Tuning a minibinder against an HTH domain-containing protein

A histidine on one of the target's strands lies among phenylalanines and leucines from the binder, with charged arginines nearby. The target is an HTH domain-containing protein from Novosphingobium sp. PhB57, and the binder is a 75-residue minibinder. All structures and binding effects here are computed, not measured.

Target sequence: MPVTAAALASEFVVSERTIYRDIAVLVSRGAVIEGVAGFGYILKPGSFLPPMTFSPDEADAIMLGLRYVMRRGDAALSDGARSAMAKIAEVMPDDSVNQAYLNGLVVGPAGSPQGKVITTIRSAIRLGLKLTFAYTDAEGRSSSRVVWPVVLGFFDHVEMLAAWCEARGAFRHFRTDRIHGEQMTDQPIPMSSDRLMSSYREVEKGVAP

Starting binder: RRLFTREEYARARERARARIRRERANADDDDDDNFLADFGKDDDEALADFLGFMYLLFANDLTPAPIFFGDLLLR

The predicted pose of the binder on its target:
């Protein structure tokens, strides 16, 4: 269905000039867009998907869903999912980390208690802010932690956080299902996320087998 | 930048298991500074998955995304 530049500008809270520029970029990248000035634009069926920016939540959801399809789908669906992941990786900014996303995982249902913890951790990582929580160890003992979150990994039955722990002066690993009372603070981590990751990498790379 | 084989994932995970076994064998029960102090034995497989995956990436000069989905092939 056709959509006018004015409607798009209103929807995305940008000028019509920005919309026309974006359409020109999409066409230059191979999108087939039919349009009549004043009436609207329509993307033709079978056109390549335009380059898109994704929020971090959208990107995470897409990658999870595609990995689920790769595990459950037949060869054609698996090949399609793999191709879609490659195309989406082209629009994600970055560095070599994206190839670490390449395998399927089943994640627990949204709205779980881990979902709230996950949301808070993801926000702290994205904003470069310190995270506080109570952590219950395997013996049931609770302790307060102030941490600098580095990376959050999703595995079949568990999510694991790697973070610099201020009390221990070391990187530690935390199961998210043992984190309670989590709060993202307004205190910045005192180094860039790149430096923090590099420090974690050096520690973990150097550990003997 | 390449995908790792199932064998590469399995070796990295086993390396992490060996590290965990060594650290438990050497741990003082009161050592809160040991990296395993926050984990019981029931946690060893999950920790091995995470540490194995991190080692595999870092040994190949790769850096994970800050949020990543682990490989089911590690299992």
């Amino acid at each position: 269905m056709p959509v006018t530049a004015a409607a798009l500008a209103s929807e995305f809270v940008v000028s019509e000039r920005t919309i026309y520029r974006d359409i020109a970029v999409l066409v230059s990248r191979g999108a087939v867009i039919e349009g009549v000035a004043g009436f609207g634009y329509i993307l033709k069926p079978g056109s390549f998907l335009p380059p898109m920016t994704f929020s971090p939540d959208e990107a995470d959801a897409i990658m999870l869903g595609l990995r689920y399809v790769m595990r459950r789908g037949d060869a054609a669906l698996s090949d399609g999912a793999r191709s879609a992941m490659a195309k989406i990786a082209e629009v994600m900014p970055d560095d070599s980390v994206n190839q670490a996303y390449l395998n399927g995982l089943v994640v627990g249902p949204a709205g779980s208690p881990q979902g709230k913890v996950i949301t808070t951790i993801r926000s702290a990582i994205r904003l470069g802010l310190k995270l506080t929580f109570a952590y219950t160890d395997a013996e049931g003992r609770s302790s307060s932690r102030v941490v600098w979150p580095v990376v959050l990994g999703f595995f079949d039955h568990v999510e694991m956080l790697a973070a610099w722990c201020e009390a221990r002066g070391a990187f530690r690993h935390f199961r998210t299902d043992r984190i309670h009372g989590e709060q993202m603070t307004d205190q910045p981590i005192p180094m860039s996320s790149d430096r923090l990751m590099s420090s974690y990498r050096e520690v973990e790379k150097g550990v003997a087998p | 930048r390449r995908l790792f084989t199932r064998e590469e994932y399995a070796r990295a995970r086993e390396r992490a298991r060996a590290r965990i076994r060594r650290e438990r064998a050497n741990a003082d029960d009161d050592d809160d500074d040991n990296f395993l102090a926050d984990f019981g034995k029931d946690d060893d497989e999950a920790l091995a998955d995470f540490l194995g995956f991190m080692y595999l990436l870092f040994a190949n000069d790769l850096t994970p995304a800050p949020i990543f989905f682990g490989d089911l092939l590690l299992r």

Each variant is built on the best design so far, called the reference. Residues named with numbers up to 75 are the binder's, and higher ones are the target's.

Grafting Tyr9→Ser, Asp43→Trp and Pro64→Val onto the starting design greatly loosens its predicted grip. Asp43, on the second helix, had formed salt bridges with Arg175 and Arg178, while loop residue Pro64 rested against Val151 and Met197. Tyr9 had no stable contact. Tryptophan cannot replace that negative charge, a plausible cost, but the variant has no reliable pose to inspect.

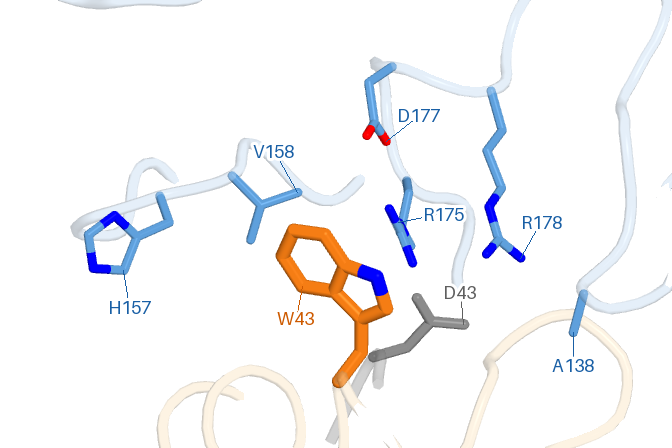
Asp43→Trp near Arg175 and Arg178, with the old side chain gray, the new one orange and target residues blue. In every panel, a dashed line is a polar contact in that particular model; a bond that most other predictions lack is treated as absent in the text.

The Asp33→Leu, Asp38→Gln form is predicted to grip less tightly. In the loop between the helices, position 33 loses its backbone hydrogen bond to Arg172. Gln38 keeps Tyr135 and adds Phe174, but trades salt bridges with Arg145 and Arg172 for a hydrogen bond to Arg172. Either swap could be responsible.

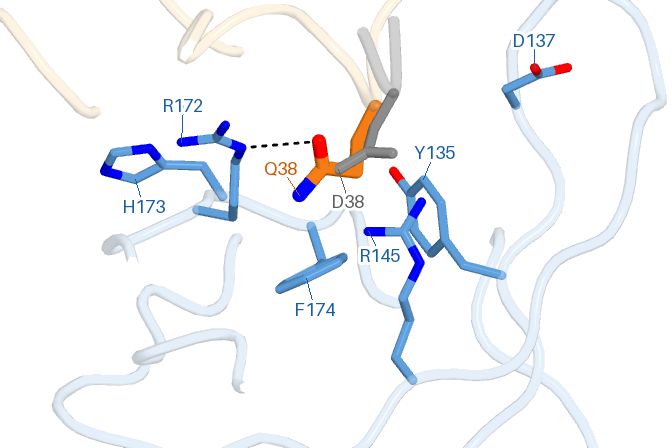
Asp38→Gln beside the target's Tyr135, Arg145 and Arg172.

Next come Tyr55→Ile and Phe58→Ser on the second helix, and predicted affinity falls sharply. Phe58 had lain against Tyr200, Arg201 and Glu204 on a target helix that Tyr55 only grazed. No dependable pose emerges, though serine is probably too small to cover that surface.

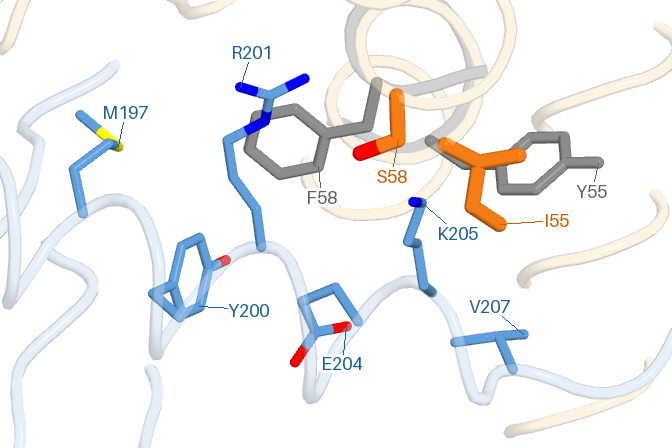
Phe58→Ser and Tyr55→Ile near the target's Tyr200, Arg201 and Glu204.

With Arg15→Phe and Ile67→Arg built in, the target is expected to find the binder a far looser partner. Arg15, on the first helix, had hydrogen-bonded to Val207's backbone, and Ile67, on the binder's strand, had touched Arg122 and Phe154. The new placement is uncertain, but an arginine beside Arg122 may be repelled.

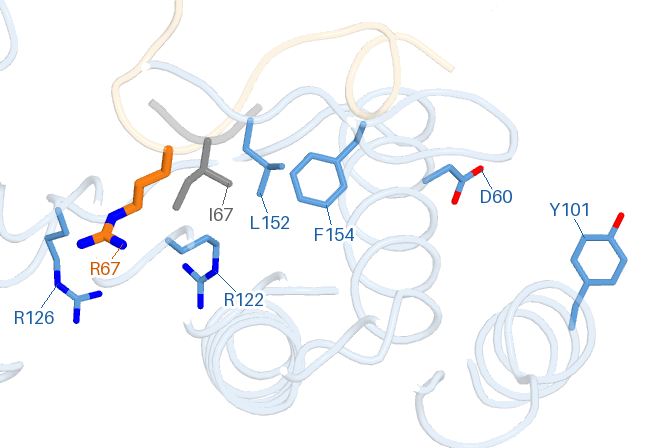
Ile67→Arg beside the target's Arg122 and Phe154.

Asp32→Glu with Asp33→Ser yields a binder predicted to grip about as firmly, so the reference stays. Glu32 keeps a backbone hydrogen bond to Arg172 but drops the one to Arg168, and Ser33 only brushes Arg172. This stretch of loop seems to have some slack.

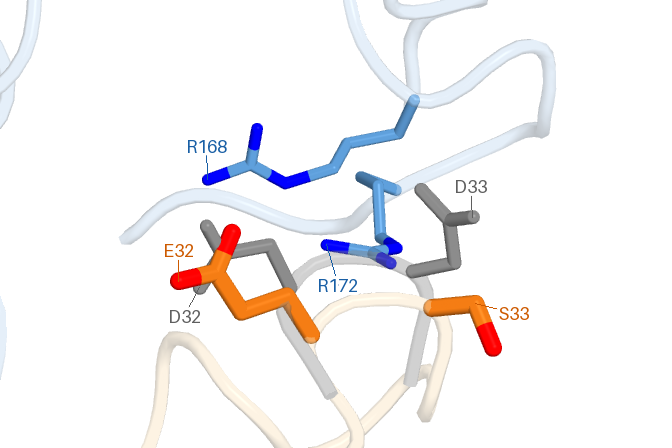
Asp32→Glu and Asp33→Ser near the target's Arg168 and Arg172.

The sequence containing Asp61→Glu and Ile67→Asn is predicted to bind more loosely. Despite keeping its charge, loop residue 61 loses its salt bridges to Arg201 and Lys205. Polar Asn67 hardly reaches Arg122 and Phe154, where isoleucine had packed. The whole binder shifts, and Arg15 and Arg22 lose their hydrogen bonds to the target's tail.

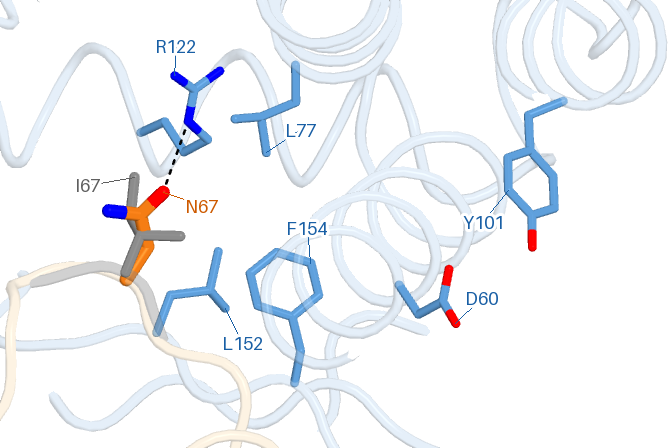
Ile67→Asn near the target's Arg122, Leu152 and Phe154.

Adding Arg1→Met and Phe58→Trp improves the predicted grip, making this the new reference. Trp58 keeps the packing against Tyr200, Arg201 and Glu204 and adds a backbone hydrogen bond to Arg201. Position 1 goes from grazing Gln99 to no lasting contact, so the larger ring is the likelier contributor, although neither swap is tested alone.

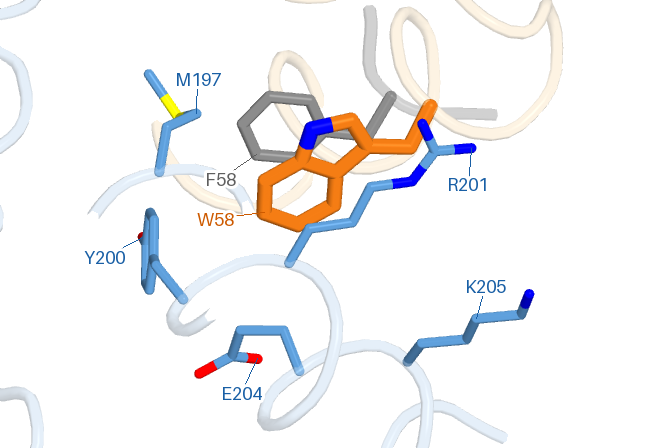
Phe58→Trp beside the target's Tyr200, Arg201 and Glu204.

The Ala18→Gln, Asp43→Trp, Tyr55→Leu form has a much weaker modelled grip. In the reference helices, Ala18 touches Pro209, Asp43 pairs with Arg175 and Arg178, and Tyr55 hydrogen-bonds to Glu204. The variant finds no convincing pose. Removing Asp43's charge is again a suspect, as is removing the tyrosine's hydroxyl.

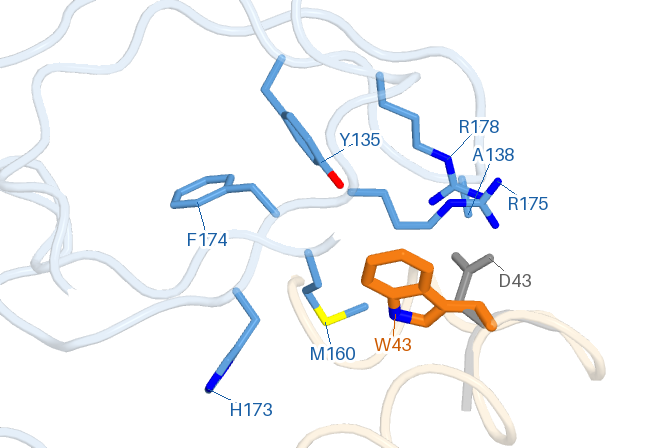
Asp43→Trp laid onto the earlier design's pose, near the target's Arg175 and Arg178.

With Leu47→Ile and Asp49→Pro, computed affinity drops steeply. Leu47 had rested on His173 and Asp49 on Phe155, both from the second helix. Proline lacks the backbone hydrogen a helix relies on, so it may distort this segment, though there is no trustworthy structure to confirm that.

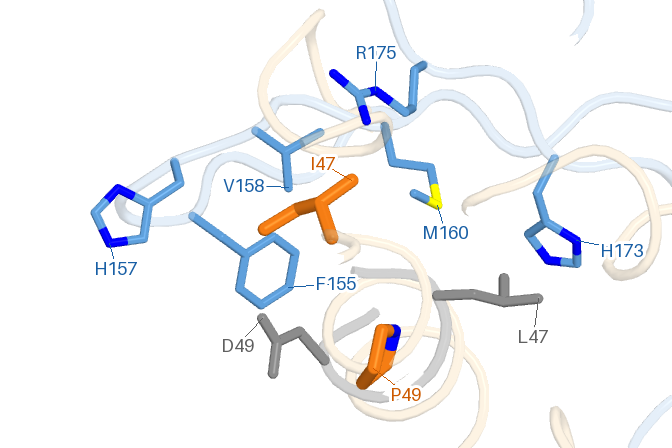
Leu47→Ile and Asp49→Pro laid onto the earlier design's pose, near the target's Phe155 and His173.

If Tyr9→Phe and Phe35→Tyr are introduced, the target gains a tighter predicted partner, and both carry forward. Loop residue Tyr35 keeps its ring against His173 and now hydrogen-bonds to Glu204, as its added hydroxyl allows, while Tyr55 gives up its own bond there. Position 9 stays out of steady contact, which points tentatively to Tyr35.

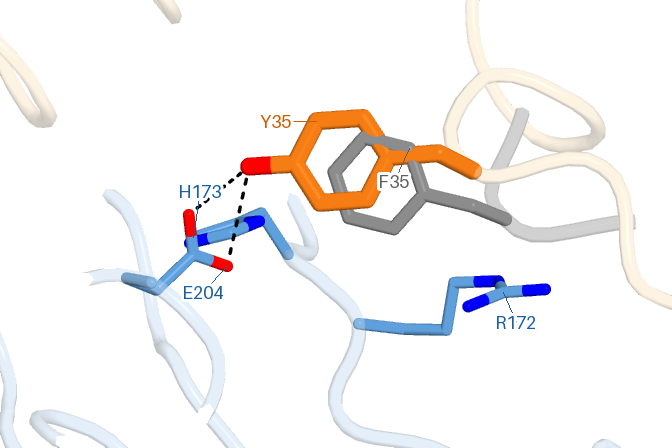
Phe35→Tyr beside the target's His173 and Glu204.

Asp32→Pro with Gly70→Ala yields a firmer predicted grip and becomes the reference. Pro32 retains the backbone hydrogen bond to Arg168. Ala70, just past the strand, retains backbone pairing with Phe154 and adds contact with Phe155. Both swaps also restrict backbone motion, which may lower the cost of ordering these loops.

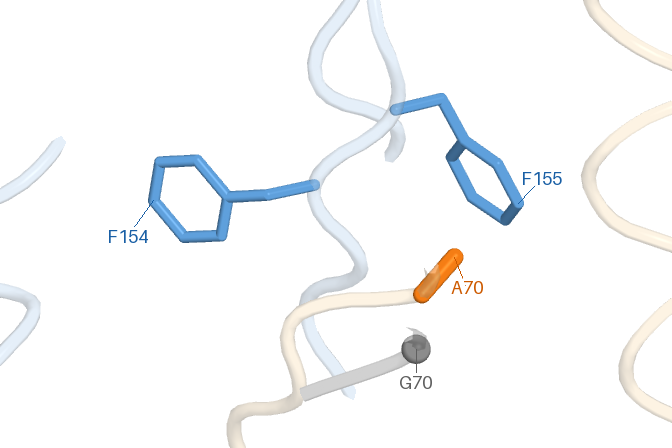
Gly70→Ala beside the target's Phe154 and Phe155.

The sequence carrying Tyr35→Pro and Ile67→Thr binds more loosely in the prediction. Pro35 surrenders the ring contact with His173 and the hydrogen bond to Glu204. Thr67 touches Leu152 and Phe154 but loses Asn98 and Arg122. The missing ring and a polar group on a greasy patch could each hurt.

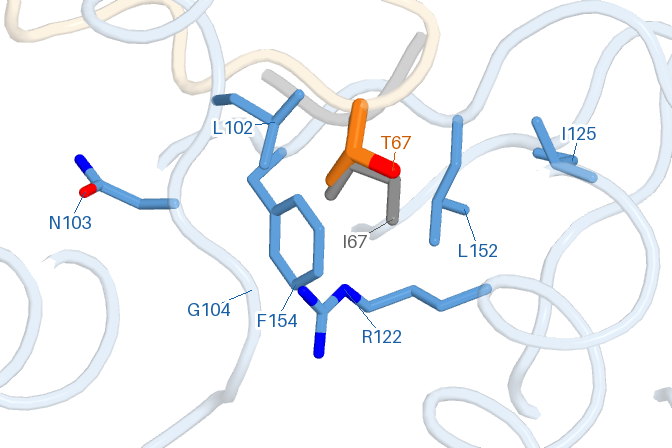
Ile67→Thr near the target's Arg122, Leu152 and Phe154.

Grafting on Asp38→Gly, Phe53→Met and Phe69→His strengthens the predicted grip, and all three are kept. Gly38 trades Tyr135 packing and the Arg145 salt bridge for backbone pairing with Ala138, perhaps helped by glycine's flexibility. Met53, on the second helix, stays against Phe155. On the strand, His69 keeps Leu105 and Phe154, adds Gly104 and leaves Asn98, Tyr101 and Leu102. The contributions cannot be separated.

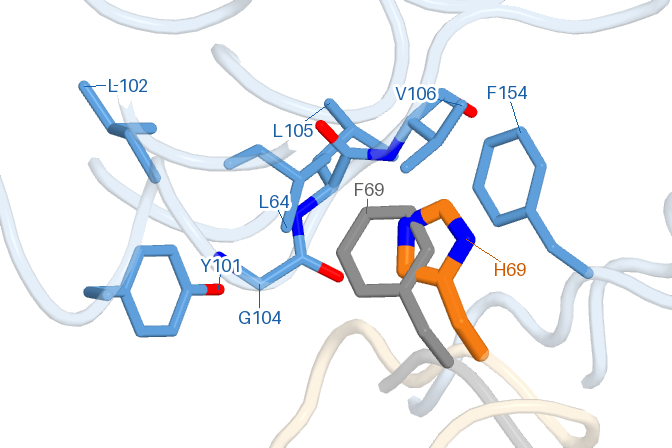
Phe69→His beside the target's Gly104, Leu105 and Phe154.

The Met1→Ala, Asp33→Glu, Phe68→Met form is predicted to grip far less tightly. Met1 had no firm contact, and Asp33 bonded to Arg172 through its backbone. Phe68 had lain across Val151, Leu152, Gly153 and Phe155 while pairing with that target strand. Flexible methionine may replace a flat ring poorly, but the pose is too uncertain to tell.

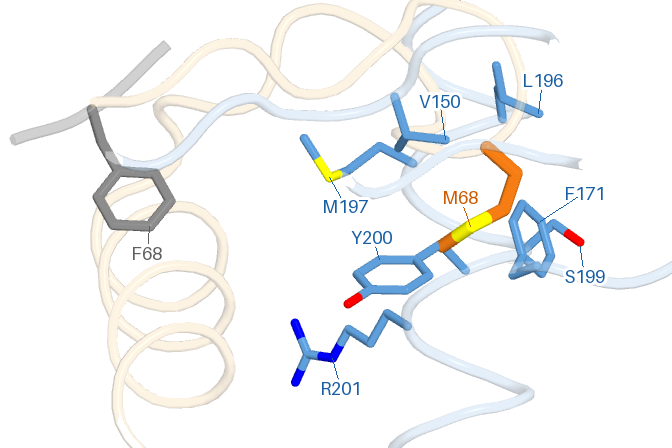
Phe68→Met laid onto the earlier design's pose, with the target's Val150, Met197 and Tyr200.

For Pro32→Lys and Ile67→Val, predicted affinity is roughly maintained, and the reference stands. Lys32 loses the bond to Arg168 and sits near the like-charged Arg141. Val67 lets go of Leu105 and Arg122 but keeps Leu152 and Phe154, suggesting that a smaller nonpolar side chain can serve here.

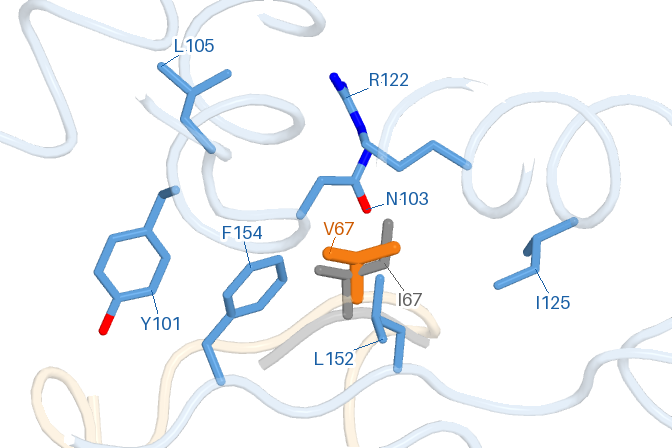
Ile67→Val near the target's Leu105, Leu152 and Phe154.

Engineering in Asp43→Gly and Phe68→Tyr makes a far looser partner in the model. Tyr68 reproduces phenylalanine's packing and backbone bonds, whereas Gly43 loses the salt bridges to Arg175 and Arg178, and Gly38 parts from Ala138. That implicates the missing aspartate, without clearing the new hydroxyl.

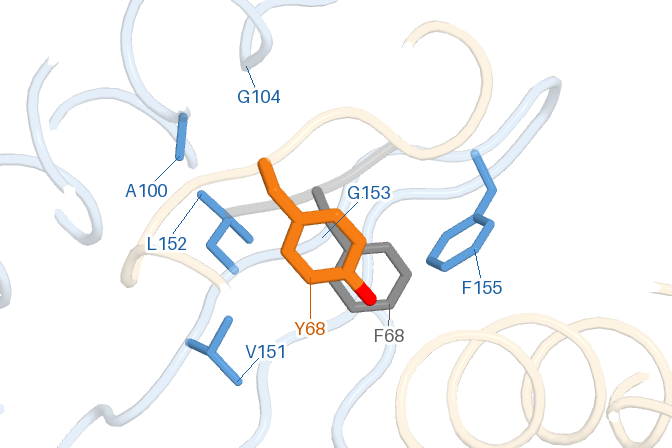
Phe68→Tyr beside the target's Val151, Gly153 and Phe155.

Arg15→Phe with Arg19→Val yields a binder expected to grip much less firmly. From the first helix, Arg15 had hydrogen-bonded to Pro209's backbone, and Arg19 had formed a salt bridge with Glu204. No clear pose results, but neither nonpolar side chain could supply those interactions.

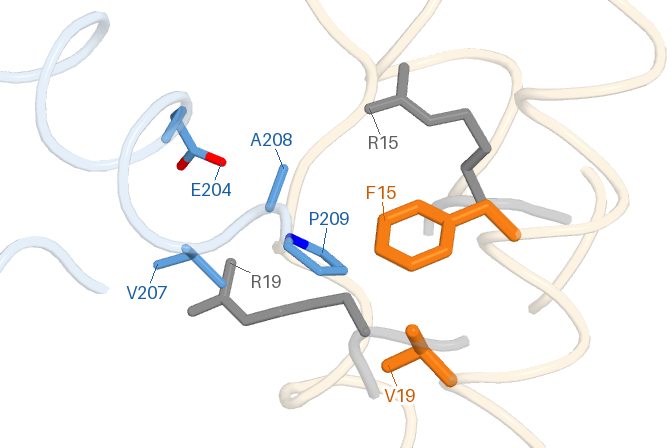
Arg19→Val and Arg15→Phe near the target's Glu204, Val207 and Pro209.

The sequence with Leu51→Lys and Arg75→Val is predicted to bind far more loosely. Leu51, on the second helix, had only skimmed the target. Lys51 forms a salt bridge with Glu204, but Arg19 loses its own, and Arg15 releases Pro209. Terminal position 75 has no stable contact either way. The lysine may be displacing an existing partner.

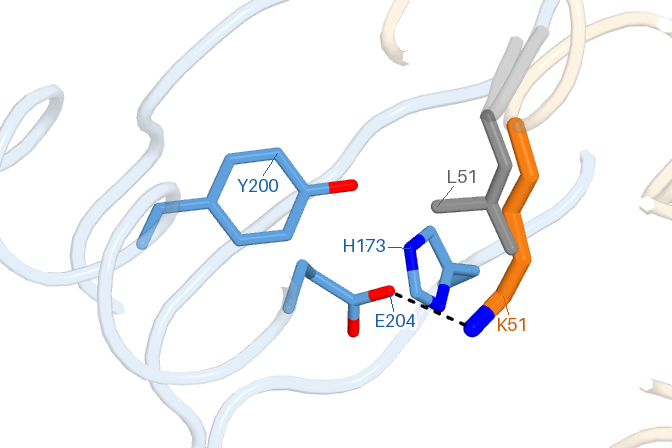
Leu51→Lys near the target's His173, Tyr200 and Glu204.

The best design, predicted to bind far better than the start, carries Arg1→Met, Tyr9→Phe, Asp32→Pro, Phe35→Tyr, Asp38→Gly, Phe53→Met, Phe58→Trp, Phe69→His and Gly70→Ala.

Final binder: MRLFTREEFARARERARARIRRERANADDDDPDNYLAGFGKDDDEALADFLGMMYLLWANDLTPAPIFHADLLLR

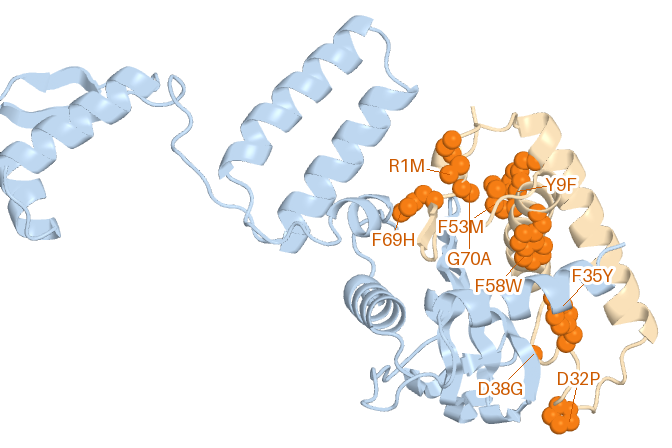
The final complex, with the target pale blue, the binder pale orange and side chains that differ from the start as orange spheres.

Because the swaps came in groups, lessons about single positions are inferences. The predictions favor a binder that pairs its backbone with the target strand at Leu152 and Phe154, with nonpolar isoleucine or valine at 67, phenylalanine at 68 and alanine at 70. They favor an intact second helix that lays Leu47 and Phe50 against Met160 and His173, offers Asp43 to Arg175 and Arg178, and sets a large aromatic at 58 against Tyr200 and Arg201. Tyr35 and Arg19 suit Glu204, Arg15 holds the target's tail, and glycine fits at 38.

The predictions count against removing the acid at 43, putting polar or charged groups at 67, shrinking 58, placing proline at 35 or 49, and replacing the first helix's contacting arginines with nonpolar residues. They also disfavor a lysine at 51, whose new salt bridge appears to come at the expense of one the binder already has.